# Reshaping a minibinder against a Marinimicrobia sulfotransferase domain-containing protein

The starting design was a 70-residue minibinder that laid its second and third helices across loops and strands of its target, a sulfotransferase domain-containing protein from Candidatus Marinimicrobia. All structures and outcomes here were computed, not measured.

Target sequence, possibly a single domain: MKYRNKSVVIDAIQINRGNIAKVCEFLGIPDMDKSWRTMNPLKIDIETLEGTVIASELDWIIRGVEGEYYTSKPDIFEQTYKKED

Starting binder: GLSPRAVRLYRAALDRFAEELRAAGGDVPSPRVRRALYGMKRDWVRRLPPSESYELWKRLVAAYRELRRQ

The predicted pose of the binder on its target:
């Protein structure tokens, strides 16, 4: 018998230098390091229960159904998720 | 320093963490416990300045990870 995995709706934001304030708001962290806007390469540390996840410029930050954060590379994100209208 | 409100919220969260862990049979990484901890983060983000909510989350994460090692 074949089974289809249940679809879920998640929230996500893609990192770029123009939206760092919104990324911080999405993560629930203070926007205290203004050097992020000029940092090269751009990297943001995300504290999770399992460890620190490092997200790079253009990565997607995903908030899962349990509220957990994880990341996806842009090409993988496009293959995995579709924007909900 | 944390504000008195942040301290009260953290103490309540530690009590709830213990309750949820007991309800999960001591299974620290269980979905029940993990959902509860992320729920606490969400509540703090809504109720506290970002600097305080983040400080509480770092402390809670540290406590969770220490418990995982045991």
């Amino acid at each position: 018998m074949k089974y289809r995995n249940k679809s879920v709706v998640i929230d996500a934001i893609q990192i770029n230098r123009g939206n760092i304030a919104k990324v911080c708001e999405f993560l629930g962290i203070p926007d205290m390091d203004k050097s992020w806007r000029t940092m090269n390469p751009l990297k943001i540390d995300i504290e999770t229960l399992e460890g620190t996840v490092i997200a790079s410029e253009l990565d997607w930050i995903i908030r899962g159904v349990e509220g957990e954060y994880y990341t996806s590379k842009p090409d993988i994100f496009e293959q995995t998720y579709k924007k909900e209208d | 320093g944390l504000s008195p409100r942040a301290v009260r919220l953290y103490r309540a969260a530690l009590d709830r963490f213990a309750e949820e862990l007991r309800a999960a049979g001591g299974d620290v990484p269980s979905p029940r416990v993990r959902r509860a901890l992320y729920g606490m983060k969400r509540d703090w983000v809504r109720r506290l300045p970002p600097s305080e909510s983040y400080e509480l989350w770092k402390r809670l994460v540290a406590a969770y990870r220490e418990l995982r090692r045991q």

Target L49 sat among binder R34, L37, Y38, W57 and Y64. Around it, binder arginines paired with target E47, E50 and E66, while binder K41, V45, P50 and Y54 covered the target stretch from L27 to P30. Each trial made substitutions in the best binder so far, the parent sequence, and was judged against it.

## Trial 1: R34L+Y64I

Binder R34, in helix 2, and Y64, in helix 3, both touched target L49, and R34 formed salt bridges with target E50 and E66. R34L+Y64I sharply impaired predicted binding. I64 still met the leucine, but L34 only rested against target E66. Losing the salt bridges or the ring could have been responsible.

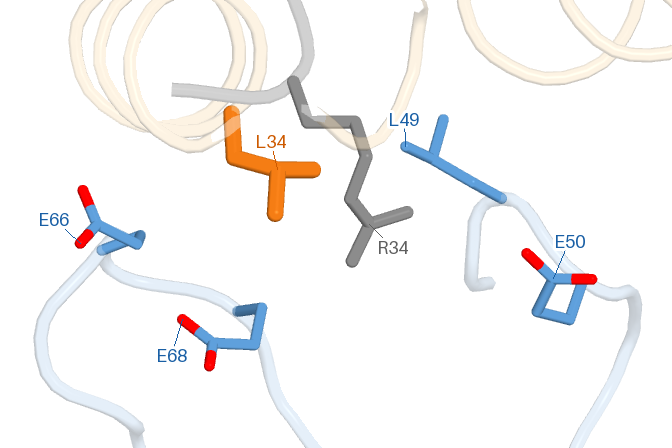
R34L beside target L49, E50, E66 and E68, with the old side chain gray, the new one orange and target residues blue. Dashes in these pictures mark polar contacts in a single prediction; a bond that most other predictions lack is treated as absent in the text.

## Trial 2: Y54R

Binder Y54, in helix 3, lay against target I29 and P30. In the Y54R variant, modelled recognition was poorer. Arginine reached the same residues, but its charge probably suited this nonpolar patch less well.

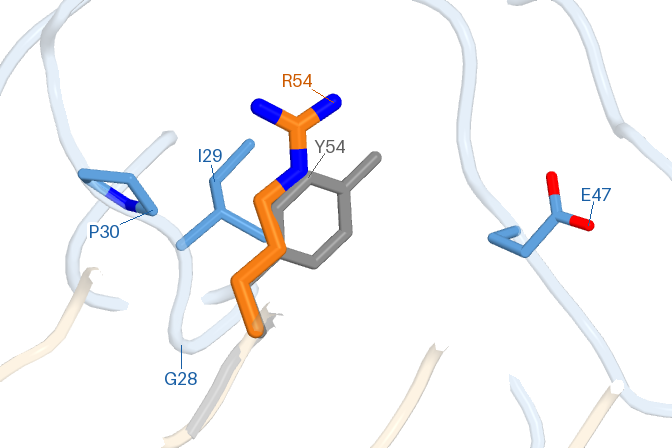
Y54R with target G28, I29, P30 and E47.

## Trial 3: R35V

Binder R35, in helix 2, made a salt bridge with target E66. R35V against the parent sequence was roughly a tie in predicted binding. Valine kept the contact without the charge, suggesting that the bridge contributed little.

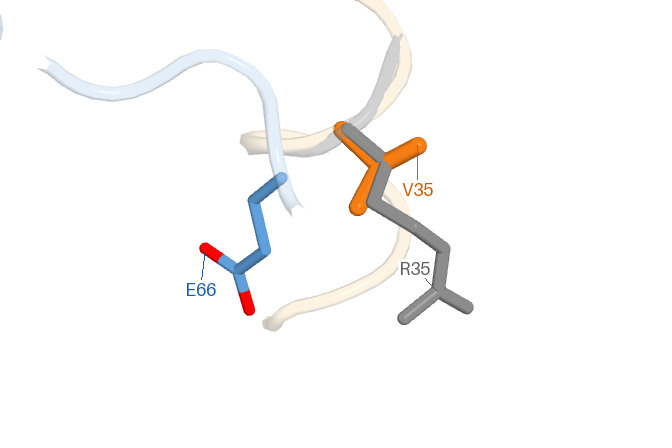
R35V beside target E66.

## Trial 4: Y64T

The ring of binder Y64 flanked target L49. For predicted binding, Y64T was strongly detrimental. Threonine hardly reached the leucine, and binder R65 lost its hydrogen bond to the target G51 backbone. A new bond from binder R68 to the target L49 backbone apparently could not compensate.

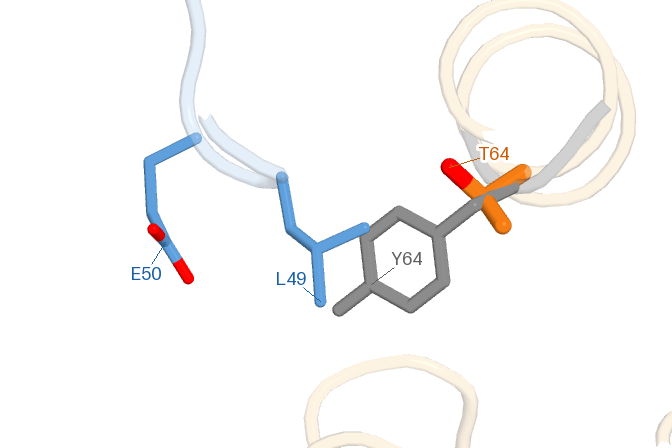
Y64T with target L49 and E50.

## Trial 5: K41E

Binder K41, in helix 2, hydrogen-bonded to the target L27 backbone and leaned on target Y69. K41E was computed to be about affinity-neutral. Glutamate only grazed both residues, so the lysine's contacts seemed dispensable.

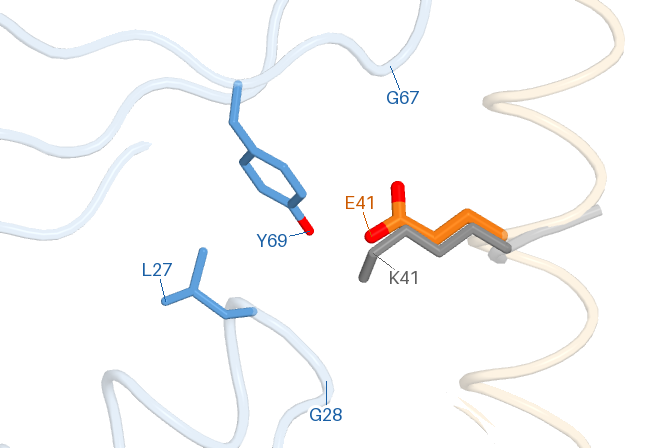
K41E among target L27, G28, G67 and Y69.

## Trial 6: V45Q+Y54A

Binder V45, in helix 2, touched target G28, and binder Y54 covered target I29 and P30. V45Q+Y54A weakened predicted binding. Q45 gained a hydrogen bond to the target L27 backbone, while A54 lost target P30. The reduced packing may have outweighed the new bond.

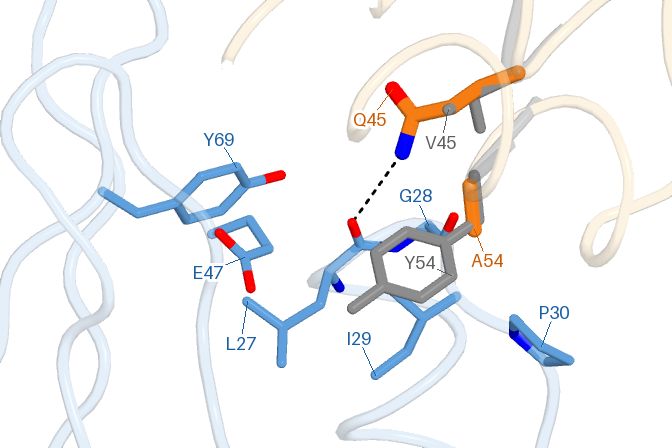
V45Q+Y54A with target L27 to P30, E47 and Y69.

## Trial 7: S53T

Binder S53, in helix 3, only brushed target G28. With S53T, modelled recognition was poorer. Threonine was equally peripheral, and although binder K41 left target Y69, the contacts offered no clear explanation.

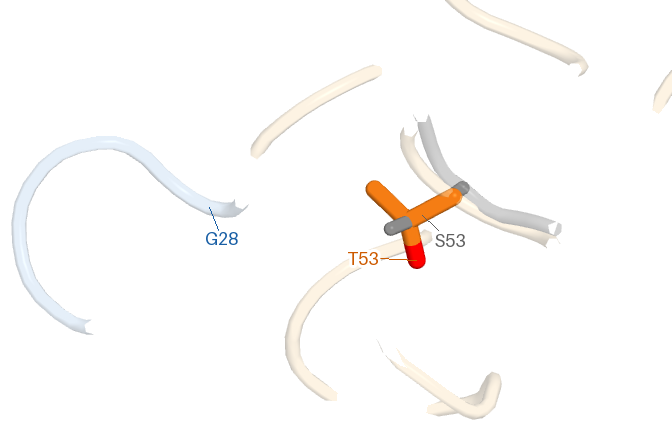
S53T near target G28.

## Trial 8: R34Q+K58R

Binder R34 paired with target E50 and E66, whereas binder K58, in helix 3, had no lasting target contact. Comparing R34Q+K58R with the parent sequence, predicted binding favored the parent. Q34 kept target L49 and hydrogen-bonded to target E50, and R58 stayed unengaged. The lost salt bridges were the likelier cause, though neither substitution was tested alone.

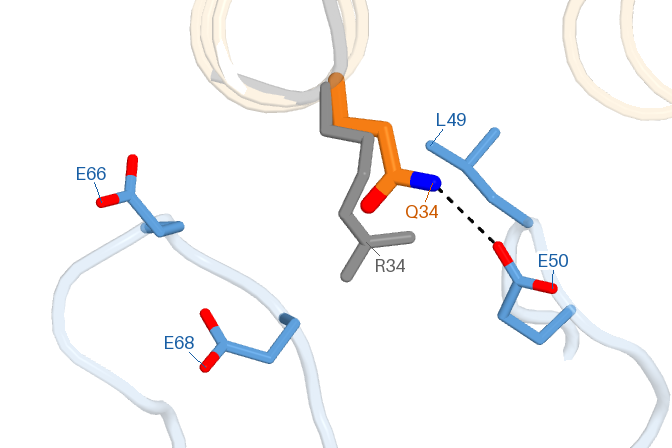
R34Q with target L49, E50, E66 and E68.

## Trial 9: L37A

Binder L37, in helix 2, bordered target L49. For predicted binding, L37A was essentially neutral. Alanine still touched the leucine, and binder P29 and P31 gained contacts with target E50 and E66, respectively, perhaps offsetting the lost bulk.

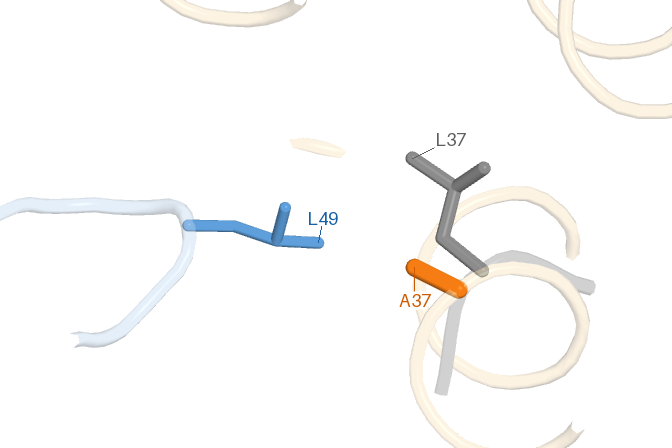
L37A beside target L49.

## Trial 10: Y64V

Binder Y64 formed one wall around target L49. Y64V was computed to reduce affinity. Valine kept that contact, but binder R34 slipped off the leucine. A small branched side chain probably enclosed it less completely than the ring.

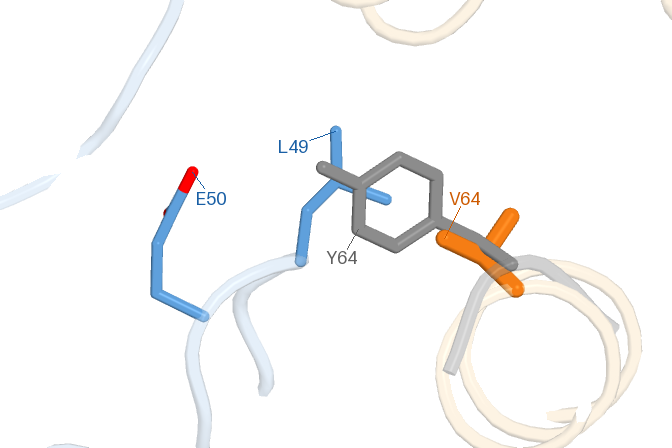
Y64V with target L49 and E50.

## Trial 11: Y38A

Binder Y38, in helix 2, lay across target L49, G67 and E68 and hydrogen-bonded to the leucine's backbone. Y38A severely impaired predicted binding. Alanine lost all of this and merely grazed target E66, presumably leaving a gap between the two target segments.

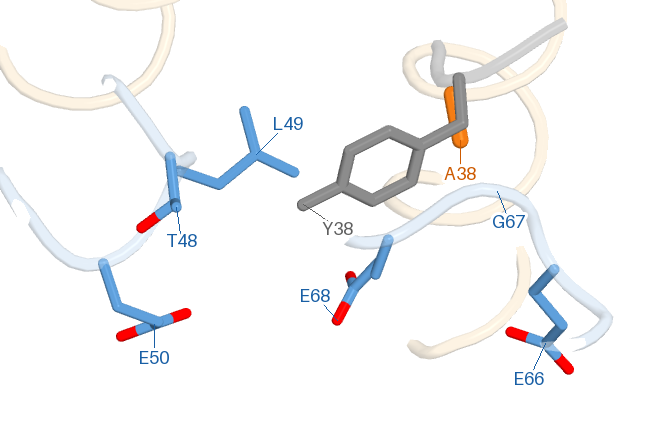
Y38A among target T48 to E50 and E66 to E68.

## Trial 12: R35K

Binder R35 was ion-paired with target E66. In the R35K variant, modelled recognition was intact. Lysine touched the glutamate without a salt bridge, as valine had, again suggesting a tolerant position.

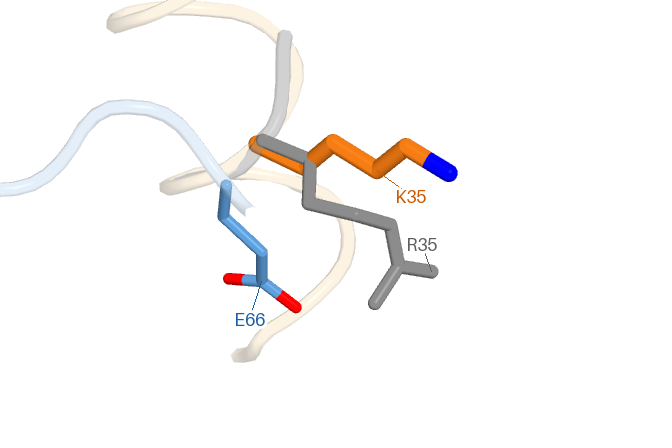
R35K beside target E66.

## Trial 13: R42A+V45Q

Binder R42, in helix 2, had no persistent target partner, and binder V45 touched target G28. R42A+V45Q came out about level with the parent sequence in predicted binding. A42 stayed unengaged and Q45 met target G28 without a hydrogen bond, consistent with little change.

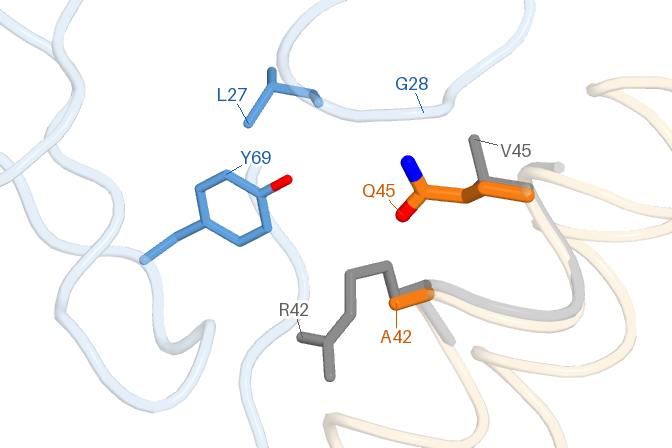
R42A+V45Q with target L27, G28 and Y69.

## Trial 14: Y64M

Binder Y64 presented a rigid ring to target L49. As far as predicted binding went, Y64M was highly detrimental. Methionine reached the leucine, but binder R65 lost its bond to the target G51 backbone. Taken with the other replacements here, this suggested that hydrophobic contact alone could not stand in for tyrosine.

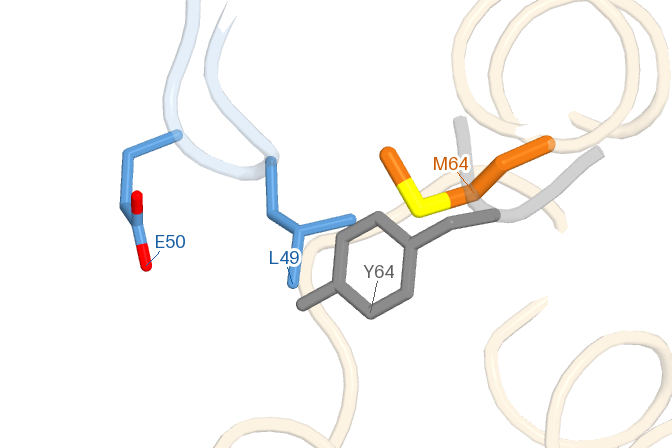
Y64M with target L49 and E50.

## Trial 15: K41Q+Y54L

The parent sequence was still the starting design, with K41 on target L27 and Y69, and Y54 on target I29 and P30. K41Q+Y54L was computed to enhance affinity and was carried forward.

Q41 scarcely touched target Y69, while L54 kept both of the tyrosine's partners. Binder P50 gained target I29, and binder S53 hydrogen-bonded to the target G28 backbone, although binder R42 came near the like-charged target R63. Leucine may have let helix 3 settle closer, but this trial did not separate the substitutions.

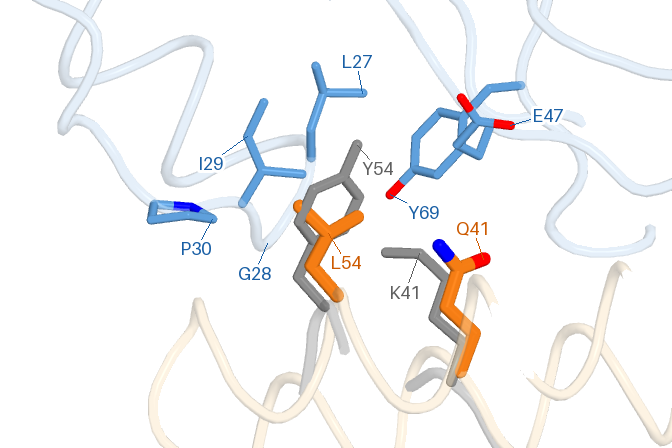
K41Q+Y54L with target L27 to P30, E47 and Y69.

## Trial 16: V45Q

In the new parent sequence, binder V45 still touched only target G28. V45Q improved predicted binding and was kept. Glutamine added hydrogen bonds to target Y69 and the target L27 backbone. Binder R42 and R65 gained bonds to the backbones of target G67 and L49, respectively, while binder S53 lost its own.

The bond to target Y69 had appeared in neither earlier pairing of V45Q, so the amide's value probably depended on its neighbors.

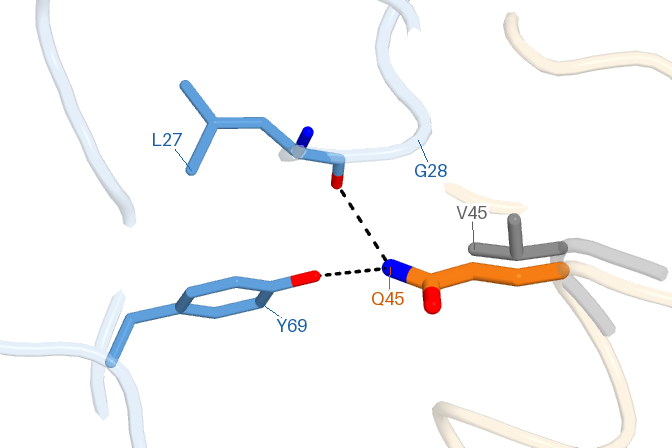
V45Q with target L27, G28 and Y69.

## Trial 17: Y38W

Binder Y38 now lay against target L49 and E66 to E68, without its original hydrogen bond. In the Y38W variant, modelled recognition was better, and it became the parent sequence. Tryptophan held target L49, E66 and E68, although binder R35 lost its salt bridge and binder R42 its bond to target G67. The broader ring may have filled the space better, though the contacts alone did not show why.

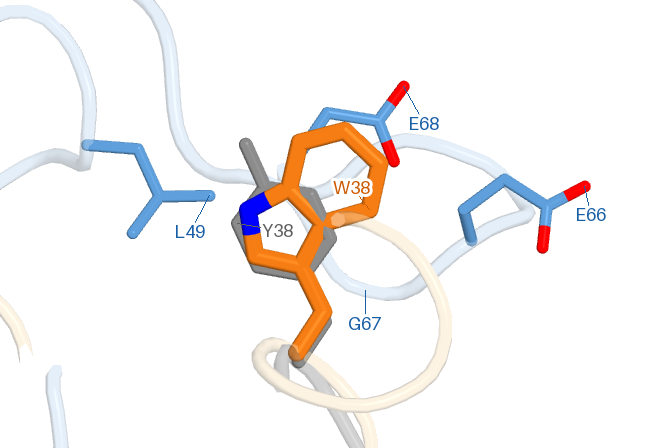
Y38W with target L49, E66, G67 and E68.

## Trial 18: P50H

Binder P50, at the start of helix 3, rested on target I29 and P30. Between P50H and the parent sequence, predicted binding heavily favored the parent. Histidine kept both contacts, but binder L54 lost target I29, binder W38 shifted, and binder R65 lost its bond to the target L49 backbone. The bulkier side chain, or the loss of proline's rigidity, may have reseated the binder.

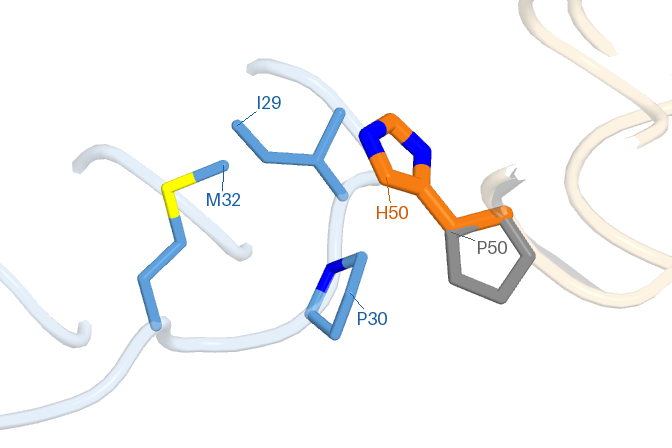
P50H near target I29, P30 and M32, with the old binder laid onto the new pose.

## Trial 19: L54Y

Binder L54 covered target I29 and P30, and L54Y restored the starting residue. For predicted binding, this was strongly detrimental. Tyrosine kept both partners and also reached target E47, while binder W57 and K58 lost their packing against that glutamate, suggesting crowding. This isolated leucine's advantage, at least in this background.

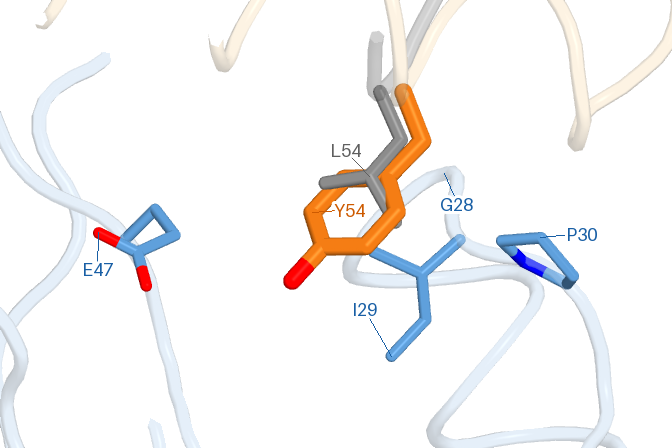
L54Y with target G28, I29, P30 and E47.

## The final design

The best design was K41Q+Y54L+V45Q+Y38W. Its predicted binding was far better than that of the starting design, and its interface was modelled with confidence.

Final binder: GLSPRAVRLYRAALDRFAEELRAAGGDVPSPRVRRALWGMQRDWQRRLPPSESLELWKRLVAAYRELRRQ

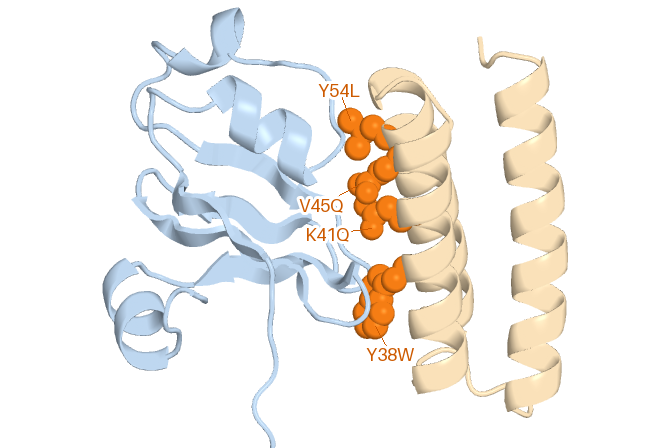
The final complex, with the target pale blue, the binder pale orange and side chains that differ from the start as orange spheres.

## What this target wants from a binder

The predictions favored aromatic walls around target L49, with tryptophan at binder position 38 and tyrosine at 64. Binder W57, V61 and R65 completed that site but were never varied. Over target I29 and P30, they favored compact nonpolar side chains, proline at 50 and leucine at 54. With binder Q41 and L54 present, glutamine at 45 usefully linked target L27 and Y69. Arginine at binder 34 seemed worth retaining, although it was only replaced in pairs and its salt bridges were absent from the final model.

Binder positions 35, 37 and 41 tolerated the substitutions tried. The predictions argued against alanine at 38, nonaromatic residues at 64, histidine at 50, threonine at 53, and arginine or a return to tyrosine at 54.